Designing a minibinder for a HEPN domain protein

This site poses a problem of mixed chemistry. Its largely helical surface sets aromatic and aliphatic side chains among several arginines, so a binder has to cover nonpolar patches without burying charged groups that lack a partner. The target is a SAV-6107-like HEPN domain-containing protein from Glycomycetaceae, and the sequence may represent just one domain.

Target sequence: MQVKVNLQIPFVGGIEGTWEPDRAERDAAWELYVEMITRVSVVPLGADEGKAREALTSFYQLFAITREILRRHGPAVARGGSKRITFGRIAVAMLNGSVRPVLATWHPLLAAHEERRPDGVDTVAHERGWDRIDELRGEIDKVRRNLTDIAVLLGEVAGVESLLPGDLELPEPREGGAATPPASRRAAP

Starting binder, 86 residues: SSRVERELFDELADTLREVSGEAEEIIASPSFRDAVREAAETLARGNVSAFEEFLIESNLANVLEKYLSSDEVVDVLLALYLFAAR

Computed backbone of the complex, before any changes:
């Protein structure tokens, strides 16, 4: 199986080429794909929808999720030297390029604003009143779009055509084929 | 402990030598050595959230970006992440 990769990851640049994922890589891609679509497929934050804090928490969790996936599958999902496309290279590029910069800049700024919440003020209302909230929401939306591109690639590698919102029909299991995604595994040790 | 730090340092140094002609300059730099020590101390504590906070907030990626291309930075960070997953 060969998959064409053409990702543009902020601060990292492009990852381009052909990926020939082995079985361990396809299994790892399935696990990360499921975690991403359950978190980053949440409707983009509108001016009055959801909390930016929840989105940042979801991004923060991707670091631990990726570490646990790498722990369970071992170095095989990352092996191949510096120039070969692997699951591990894509996952780390995602974390370092798309996710880390927003968290590094905005987590402490939002936390400082949260510390100033007056007693009796609702957390959603306090967040909406922040003069930087629209800027943060814009940055979150940029990250979500990039993560969606990565999730689409991971789903293709895992052999799943679509689990994104609006398309819930799953492929029928194939007998004799080894391409069935693994049964769900506990993400935490 | 100094064992985790030595092992991590050796792993990242080996990776740097594979990816960059500037590896020895990076390996010798105090900022790289300090970042490796901090990473090793975080891993020795075994606190998962502390290591992820280190990855997000640390100077390691920034230090590497001064010397390395984006692909090379990813390779070094991947080596760190695989070490942390052991």
């Amino acid at each position: 199986m060969q998959v064409k990769v053409n990702l543009q990851i902020p601060f990292v640049g492009g990852i381009e080429g052909t990926w020939e994922p082995d079985r361990a890589e396809r299994d790892a891609a399935w696990e990360l794909y499921v975690e991403m679509i359950t978190r980053v497929s949440v409707v983009p934050l509108g001016a009055d929808e959801g909390k930016a804090r929840e989105a940042l928490t979801s991004f923060y969790q991707l670091f631990a999720i990726t570490r646990e996936i790498l722990r369970r599958h071992g170095p095989a999902v990352a092996r191949g030297g510096s120039k070969r496309i692997t699951f591990g290279r894509i996952a780390v590029a995602m974390l370092n390029g798309s996710v880390r910069p927003v968290l590094a800049t905005w987590h402490p700024l939002l936390a400082a604003h949260e510390e100033r919440r007056p007693d009796g003020v609702d957390t959603v209302a306090h967040e909406r009143g922040w003069d930087r909230i629209d800027e943060l929401r814009g940055e979150i939306d940029k990250v979500r779009r990039n993560l969606t591109d990565i999730a689409v690639l991971l789903g293709e590698v895992a052999g799943v055509e679509s689990l994104l919102p609006g398309d819930l029909e799953l492929p029928e299991p194939r007998e004799g084929g080894a391409a069935t995604p693994p049964a769900s595994r506990r993400a935490a040790p | 402990s100094s064992r985790v730090e030595r092992e991590l340092f050796d792993e990242l140094a080996d990776t740097l030598r594979e990816v960059s002609g500037e590896a020895e300059e990076i390996i010798a730099s105090p900022s790289f050595r300090d970042a490796v020590r901090e990473a090793a101390e975080t891993l020795a504590r075994g606190n998962v959230s502390a290591f992820e906070e280190f990855l997000i907030e640390s100077n390691l990626a920034n230090v590497l970006e001064k010397y390395l291309s984006s692909d090379e930075v990813v390779d070094v960070l991947l080596a760190l992440y695989l070490f942390a997953a052991r």

The starting model meets the target through binder helices 4 and 5. Each trial makes a substitution in the working design, the best binder so far, and is compared with it. All structures and binding effects here, however plausible, are computed and not measured.

Trial 1 is L78A, in helix 5, where the leucine rests against target A78, G88 and V92. Once it is introduced, the predicted interaction stays about the same, and leucine is retained. The variant cannot be placed reliably on the target, so this is weak evidence that the larger side chain is dispensable.

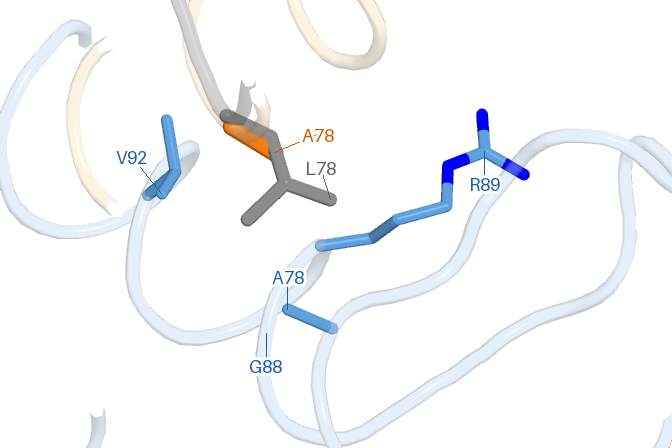
L78A near target A78, G88, R89 and V92, with the old side chain gray, the new one orange and target residues blue. Only one of the repeated predictions is pictured each time, with dashes for its possible hydrogen bonds; the text follows the consensus of the predictions, so the two can differ.

Trial 2 is E52H, at a helix 4 glutamate lying against target F63 and A64. With histidine in place, the binder is predicted to underperform the working design. Its pose is uncertain, leaving no contacts to explain the drop.

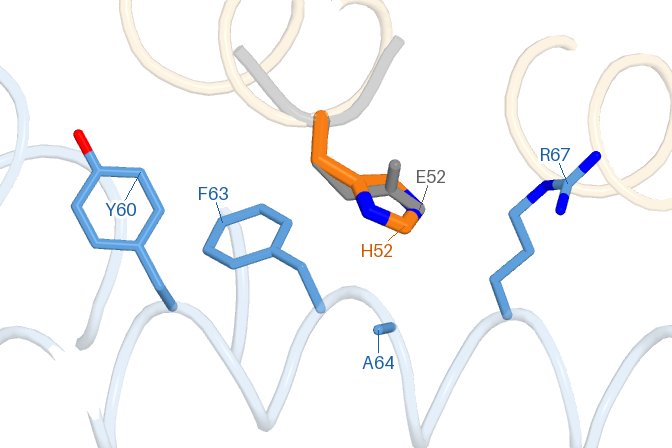
E52H with target Y60, F63, A64 and R67.

Trial 3, A85R, replaces a helix 5 alanine that touches target L70 and R71. The predicted result is a loss. No dependable pose emerges, but a long, positive side chain may be unwelcome so near target R67 and R71.

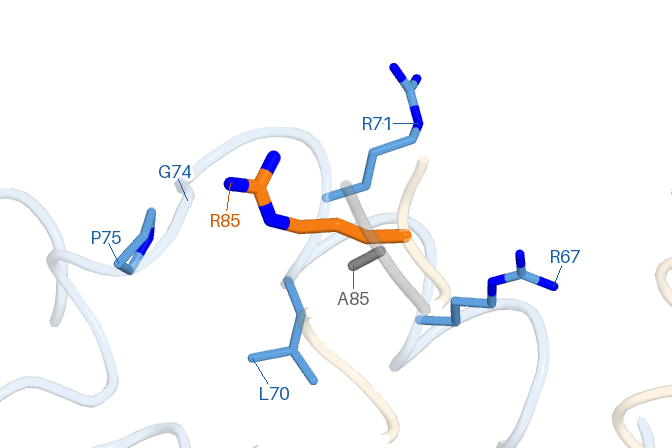
A85R with target R67, L70, R71, G74 and P75.

Trial 4 is E53F, at a helix 4 glutamate that only grazes target Y60. Predicted binding increases greatly, and E53F enters the working design. The new ring lies against target F63 and R67, probably covering more surface by pairing with an aromatic neighbor and an arginine side chain. The surrounding contacts also shift. Binder A50 reaches target Y60, and binder F51 leaves target R67 for Y60 and H107, while binder E52 and I56 lose target A64 and Y60, respectively. Some of the gain may come from this reseating.

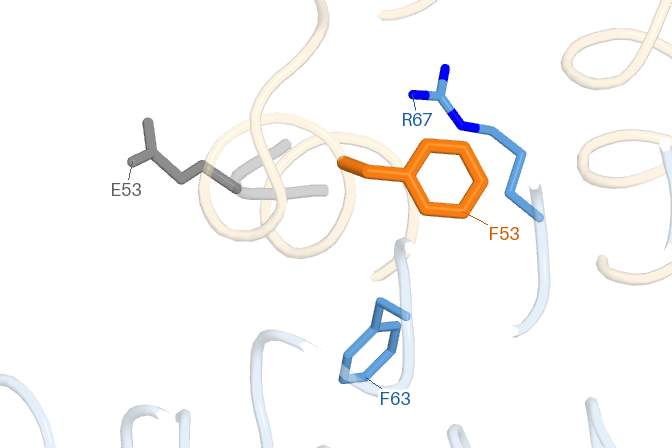
E53F with target F63 and R67, the old binder laid onto the new pose.

Trial 5, A61K, changes a helix 4 alanine that sits against target R100. Introducing lysine sharply lowers the predicted affinity. The pose is unreliable, though crowding and charge repulsion beside the arginine are reasonable suspects.

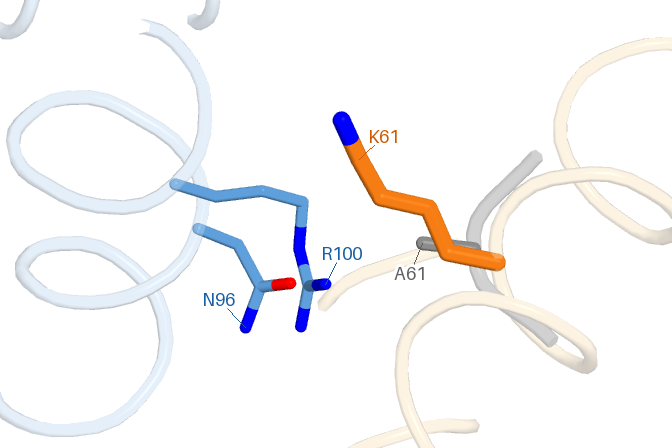
A61K with target N96 and R100.

Trial 6 is V48I, at a loop residue whose backbone hydrogen-bonds to target R67. Once isoleucine is introduced, the modelled interaction is essentially unaltered, and valine stays. The hydrogen bond survives and binder A50 picks up target Q61. A bond made through the backbone is probably indifferent to so modest a side-chain change.

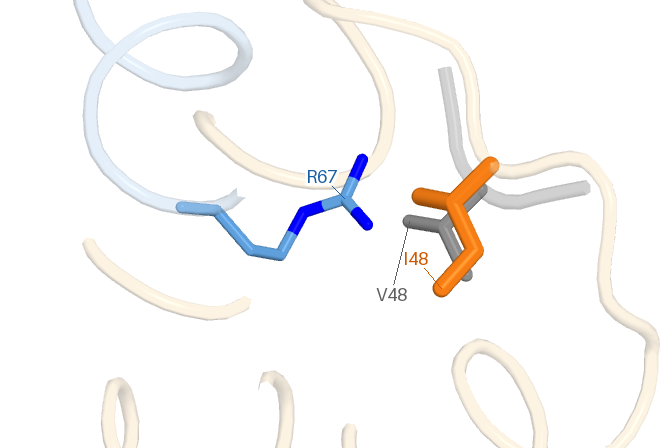
V48I with target R67.

Trial 7 is L82Y, at a helix 5 leucine touching target P75 and A78. With tyrosine in place, the binder is predicted to fall behind the working design. The ring keeps those neighbors, adds target L70 and G74, and hydrogen-bonds to the G74 backbone. However, binder Y81, A84 and A85 lose their packing with target T66, R67 and L70, respectively. The larger residue seems to make its own contacts at the expense of the helix around it.

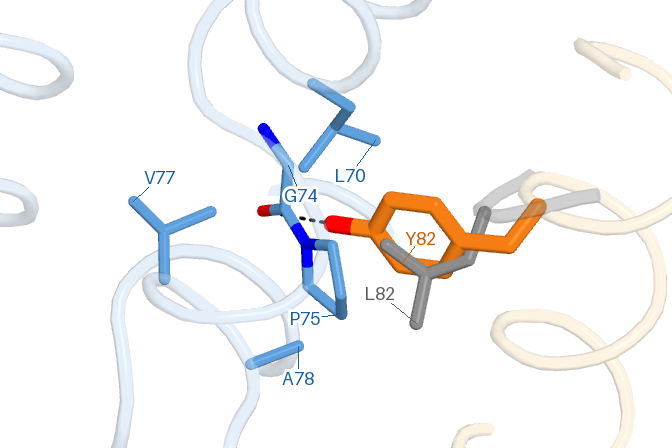
L82Y with target L70, G74, P75, V77 and A78.

Trial 8, D75W, replaces a helix 5 aspartate that at this stage only brushes target R89. The prediction is a large loss. There is no trustworthy pose to inspect, but tryptophan adds considerable bulk and removes a negative charge near the arginine, and either could matter.

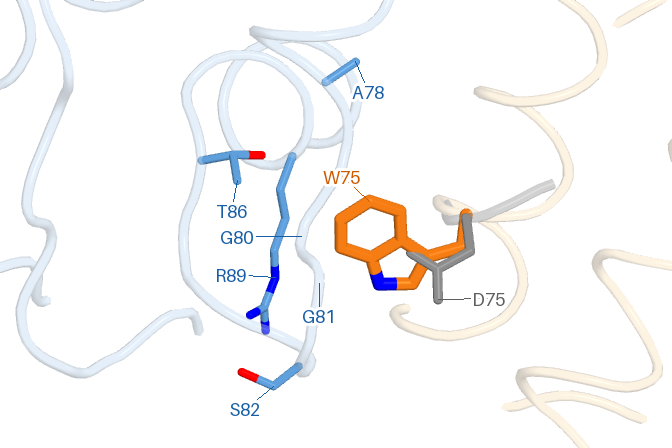
D75W with target A78, G80, G81, S82, T86 and R89.

Trial 9 is E65G, at a helix 4 glutamate that forms a salt bridge with target R100. Predicted binding decreases. Glycine makes no consistent contact with the target. The missing bridge is one possible cause, but glycine also tends to destabilize helices, and this trial cannot separate the two.

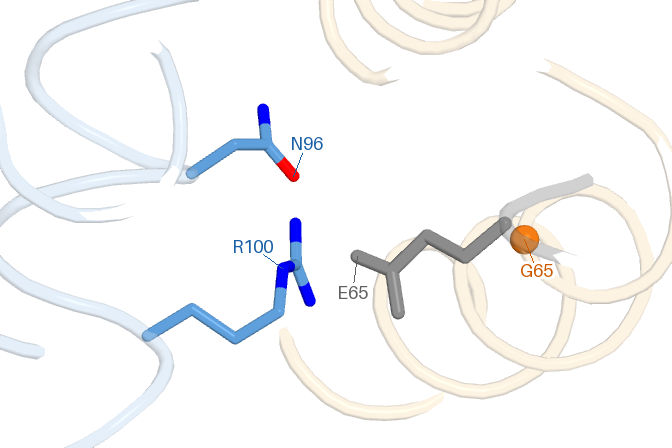
E65G with target N96 and R100.

Trial 10, L78Y, returns to the leucine that meets target A78, G88 and V92. Introducing tyrosine greatly reduces the predicted affinity. This variant also lacks a reliable pose. Since alanine made little difference in the starting design, the position may tolerate losing volume better than gaining an aromatic ring.

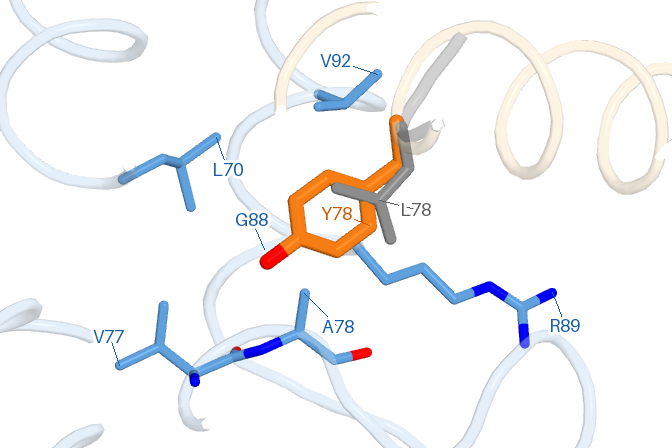
L78Y laid onto the earlier design's pose, with target L70, V77, A78, G88, R89 and V92.

Trial 11 is V74F, at a helix 5 valine nestled against target V92 and A93. Once phenylalanine is introduced, the predicted interaction weakens greatly. The binder's placement is uncertain, but the ring plausibly needs more room than this close approach to the target helix allows.

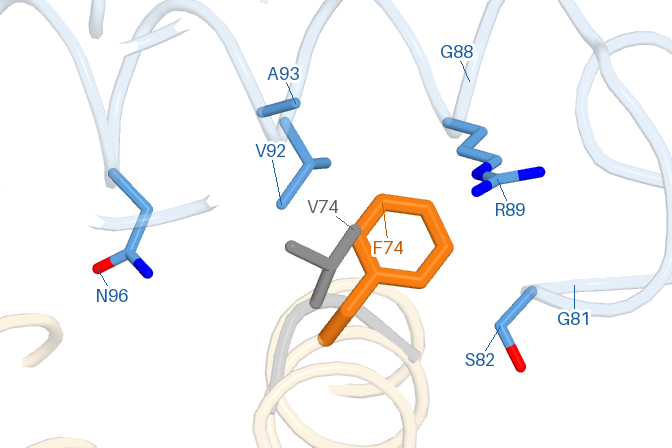
V74F with target G81, S82, G88, R89, V92, A93 and N96.

Trial 12 is S58N, at a helix 4 serine in contact with target R100. With asparagine in place, the binder is predicted to outperform the working design, and S58N is carried forward alongside E53F. Asparagine keeps the contact and adds a hydrogen bond to R100. Its slightly longer reach likely brings an amide oxygen within range of the arginine's donor groups.

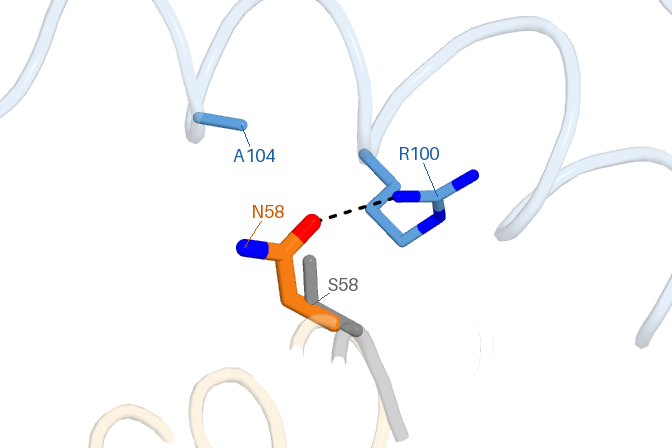
S58N with target R100 and A104.

Trial 13, D75Q, revisits the helix 5 aspartate, now modelled in a salt bridge with target R89. The predicted result is a loss. Glutamine lies against target S82 instead, and binder A84 loses its packing with target R67. Both replacements tried here remove the negative charge, which suggests that it matters, with tryptophan's bulk perhaps adding a further penalty.

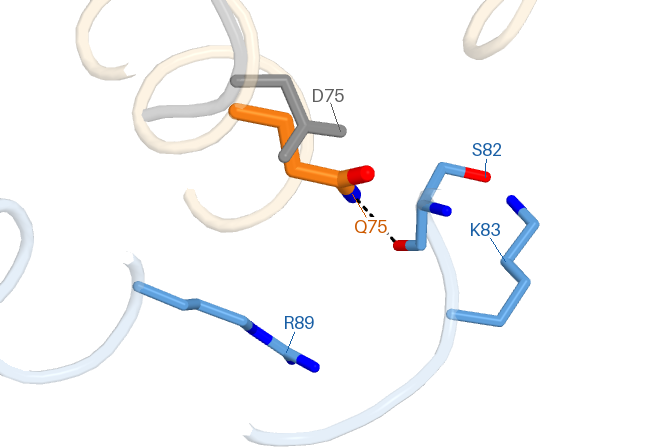
D75Q with target S82, K83 and R89.

Trial 14 is A50I, at a helix 4 alanine facing target Y60 and Q61. Predicted binding decreases sharply. Isoleucine keeps both neighbors and reaches target A64, but the backbone hydrogen bond from binder V48 to target R67 disappears, as does the contact between binder F51 and target H107. The branched side chain may wedge this end of the helix out of position.

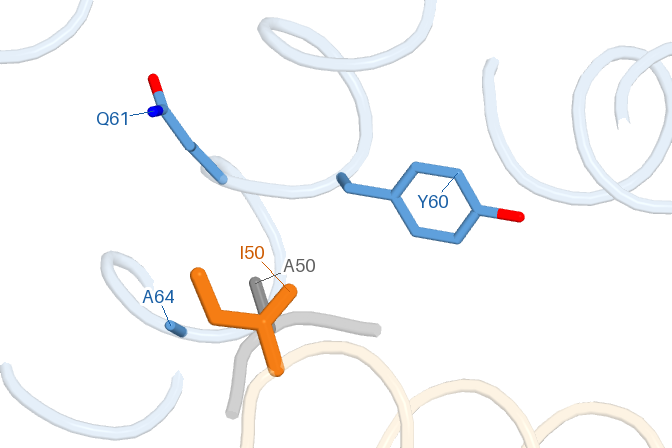
A50I with target Y60, Q61 and A64.

Trial 15, E57H, changes a helix 4 glutamate that lies against target F63. Introducing histidine greatly raises the predicted affinity, and E57H joins E53F/S58N in the working design. The ring retains F63, extends to target L95 and N96, and hydrogen-bonds to N96. Histidine probably suits this partly nonpolar spot because it offers a flat face and a polar partner without burying a carboxylate. Elsewhere, binder L77 gains target V92, and target R67 trades its hydrogen bond with the backbone of binder V48 for one with that of A84.

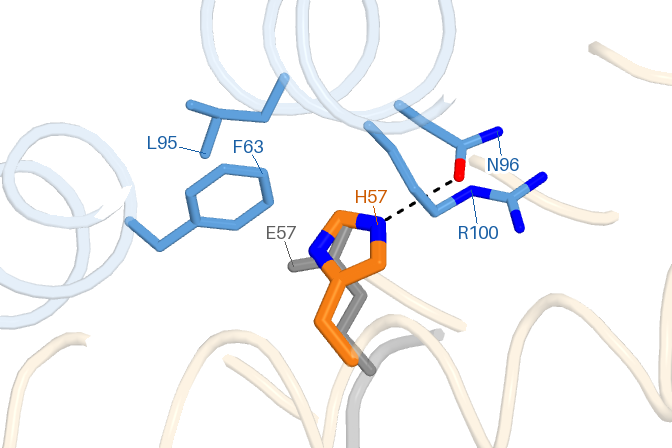
E57H with target F63, L95, N96 and R100.

Trial 16 is E65M, again at the glutamate that pairs with target R100. Once methionine is introduced, the predicted interaction holds about steady, and glutamate is kept. Methionine makes only glancing contact with R100, so the salt bridge appears dispensable in this design. The earlier loss with glycine may owe more to helix stability, which methionine supports well.

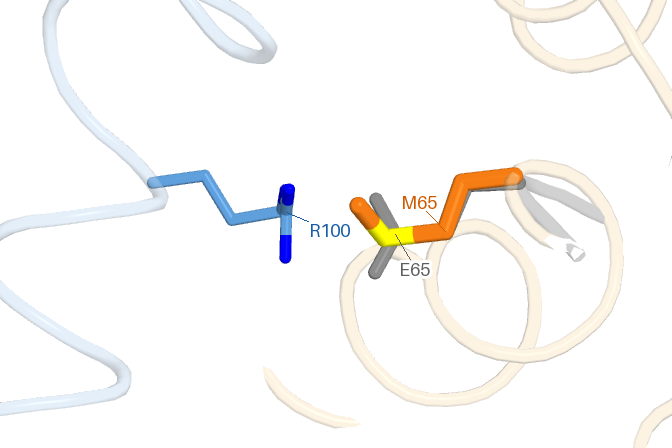
E65M with target R100.

Trial 17 repeats V48I, with the loop valine now only skimming target R67. With isoleucine in place, the binder is predicted to roughly match the working design, so valine remains. Isoleucine skims R67 too, consistent with a peripheral side chain that contributes little.

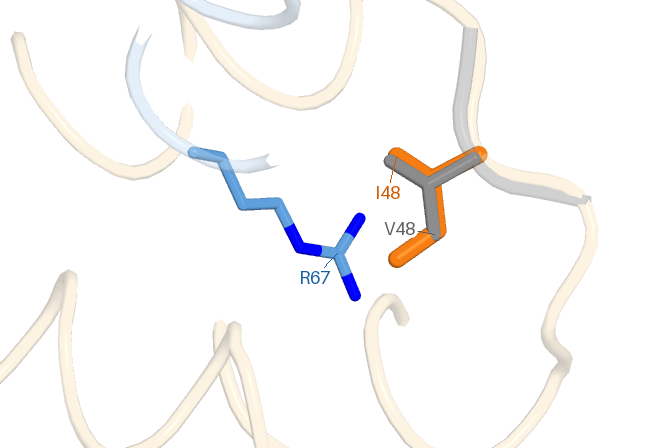
V48I with target R67.

The best design overall is E53F/E57H/S58N. It is predicted to bind far better than the starting binder, and its interface is modelled with confidence.

Final sequence: SSRVERELFDELADTLREVSGEAEEIIASPSFRDAVREAAETLARGNVSAFEFFLIHNNLANVLEKYLSSDEVVDVLLALYLFAAR

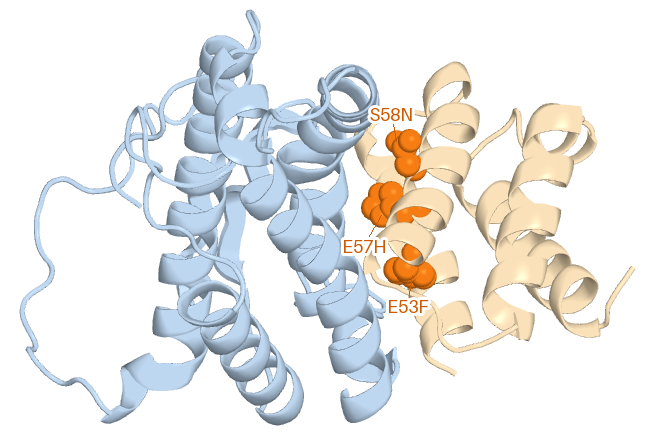
The final complex, with the target pale blue, the binder pale orange and side chains that differ from the start as orange spheres.

On binder helix 4, the predictions favor rings around target F63: phenylalanine at 53, which also meets target R67, and histidine at 57, which also hydrogen-bonds to target N96. Binder F51 and F54 extend this aromatic surface toward target Y60, although neither was varied. Target R100 is served by polar partners at binder 58, 62 and 65. Asparagine is preferred to serine at 58, while 65 seems to need a helix-friendly residue more than a charge.

On binder helix 5, the predictions favor keeping aspartate at 75 opposite target R89, and aliphatic side chains at 74, 78 and 82 against the surface running from target P75 to A93. Binder Y81, also untested, lies among target T66, R67, L70, V92 and L95. Alanine is favored over the larger residues tried at binder 50, 61 and 85.

The changes the predictions disfavor are aromatic bulk at binder 74, 75, 78 and 82, positive charge beside target arginines at binder 61 and 85, glycine at 65 and, for unclear reasons, histidine at 52. Added contacts are not enough in themselves, since a side chain that reaches more of the target can cost its neighbors their fit.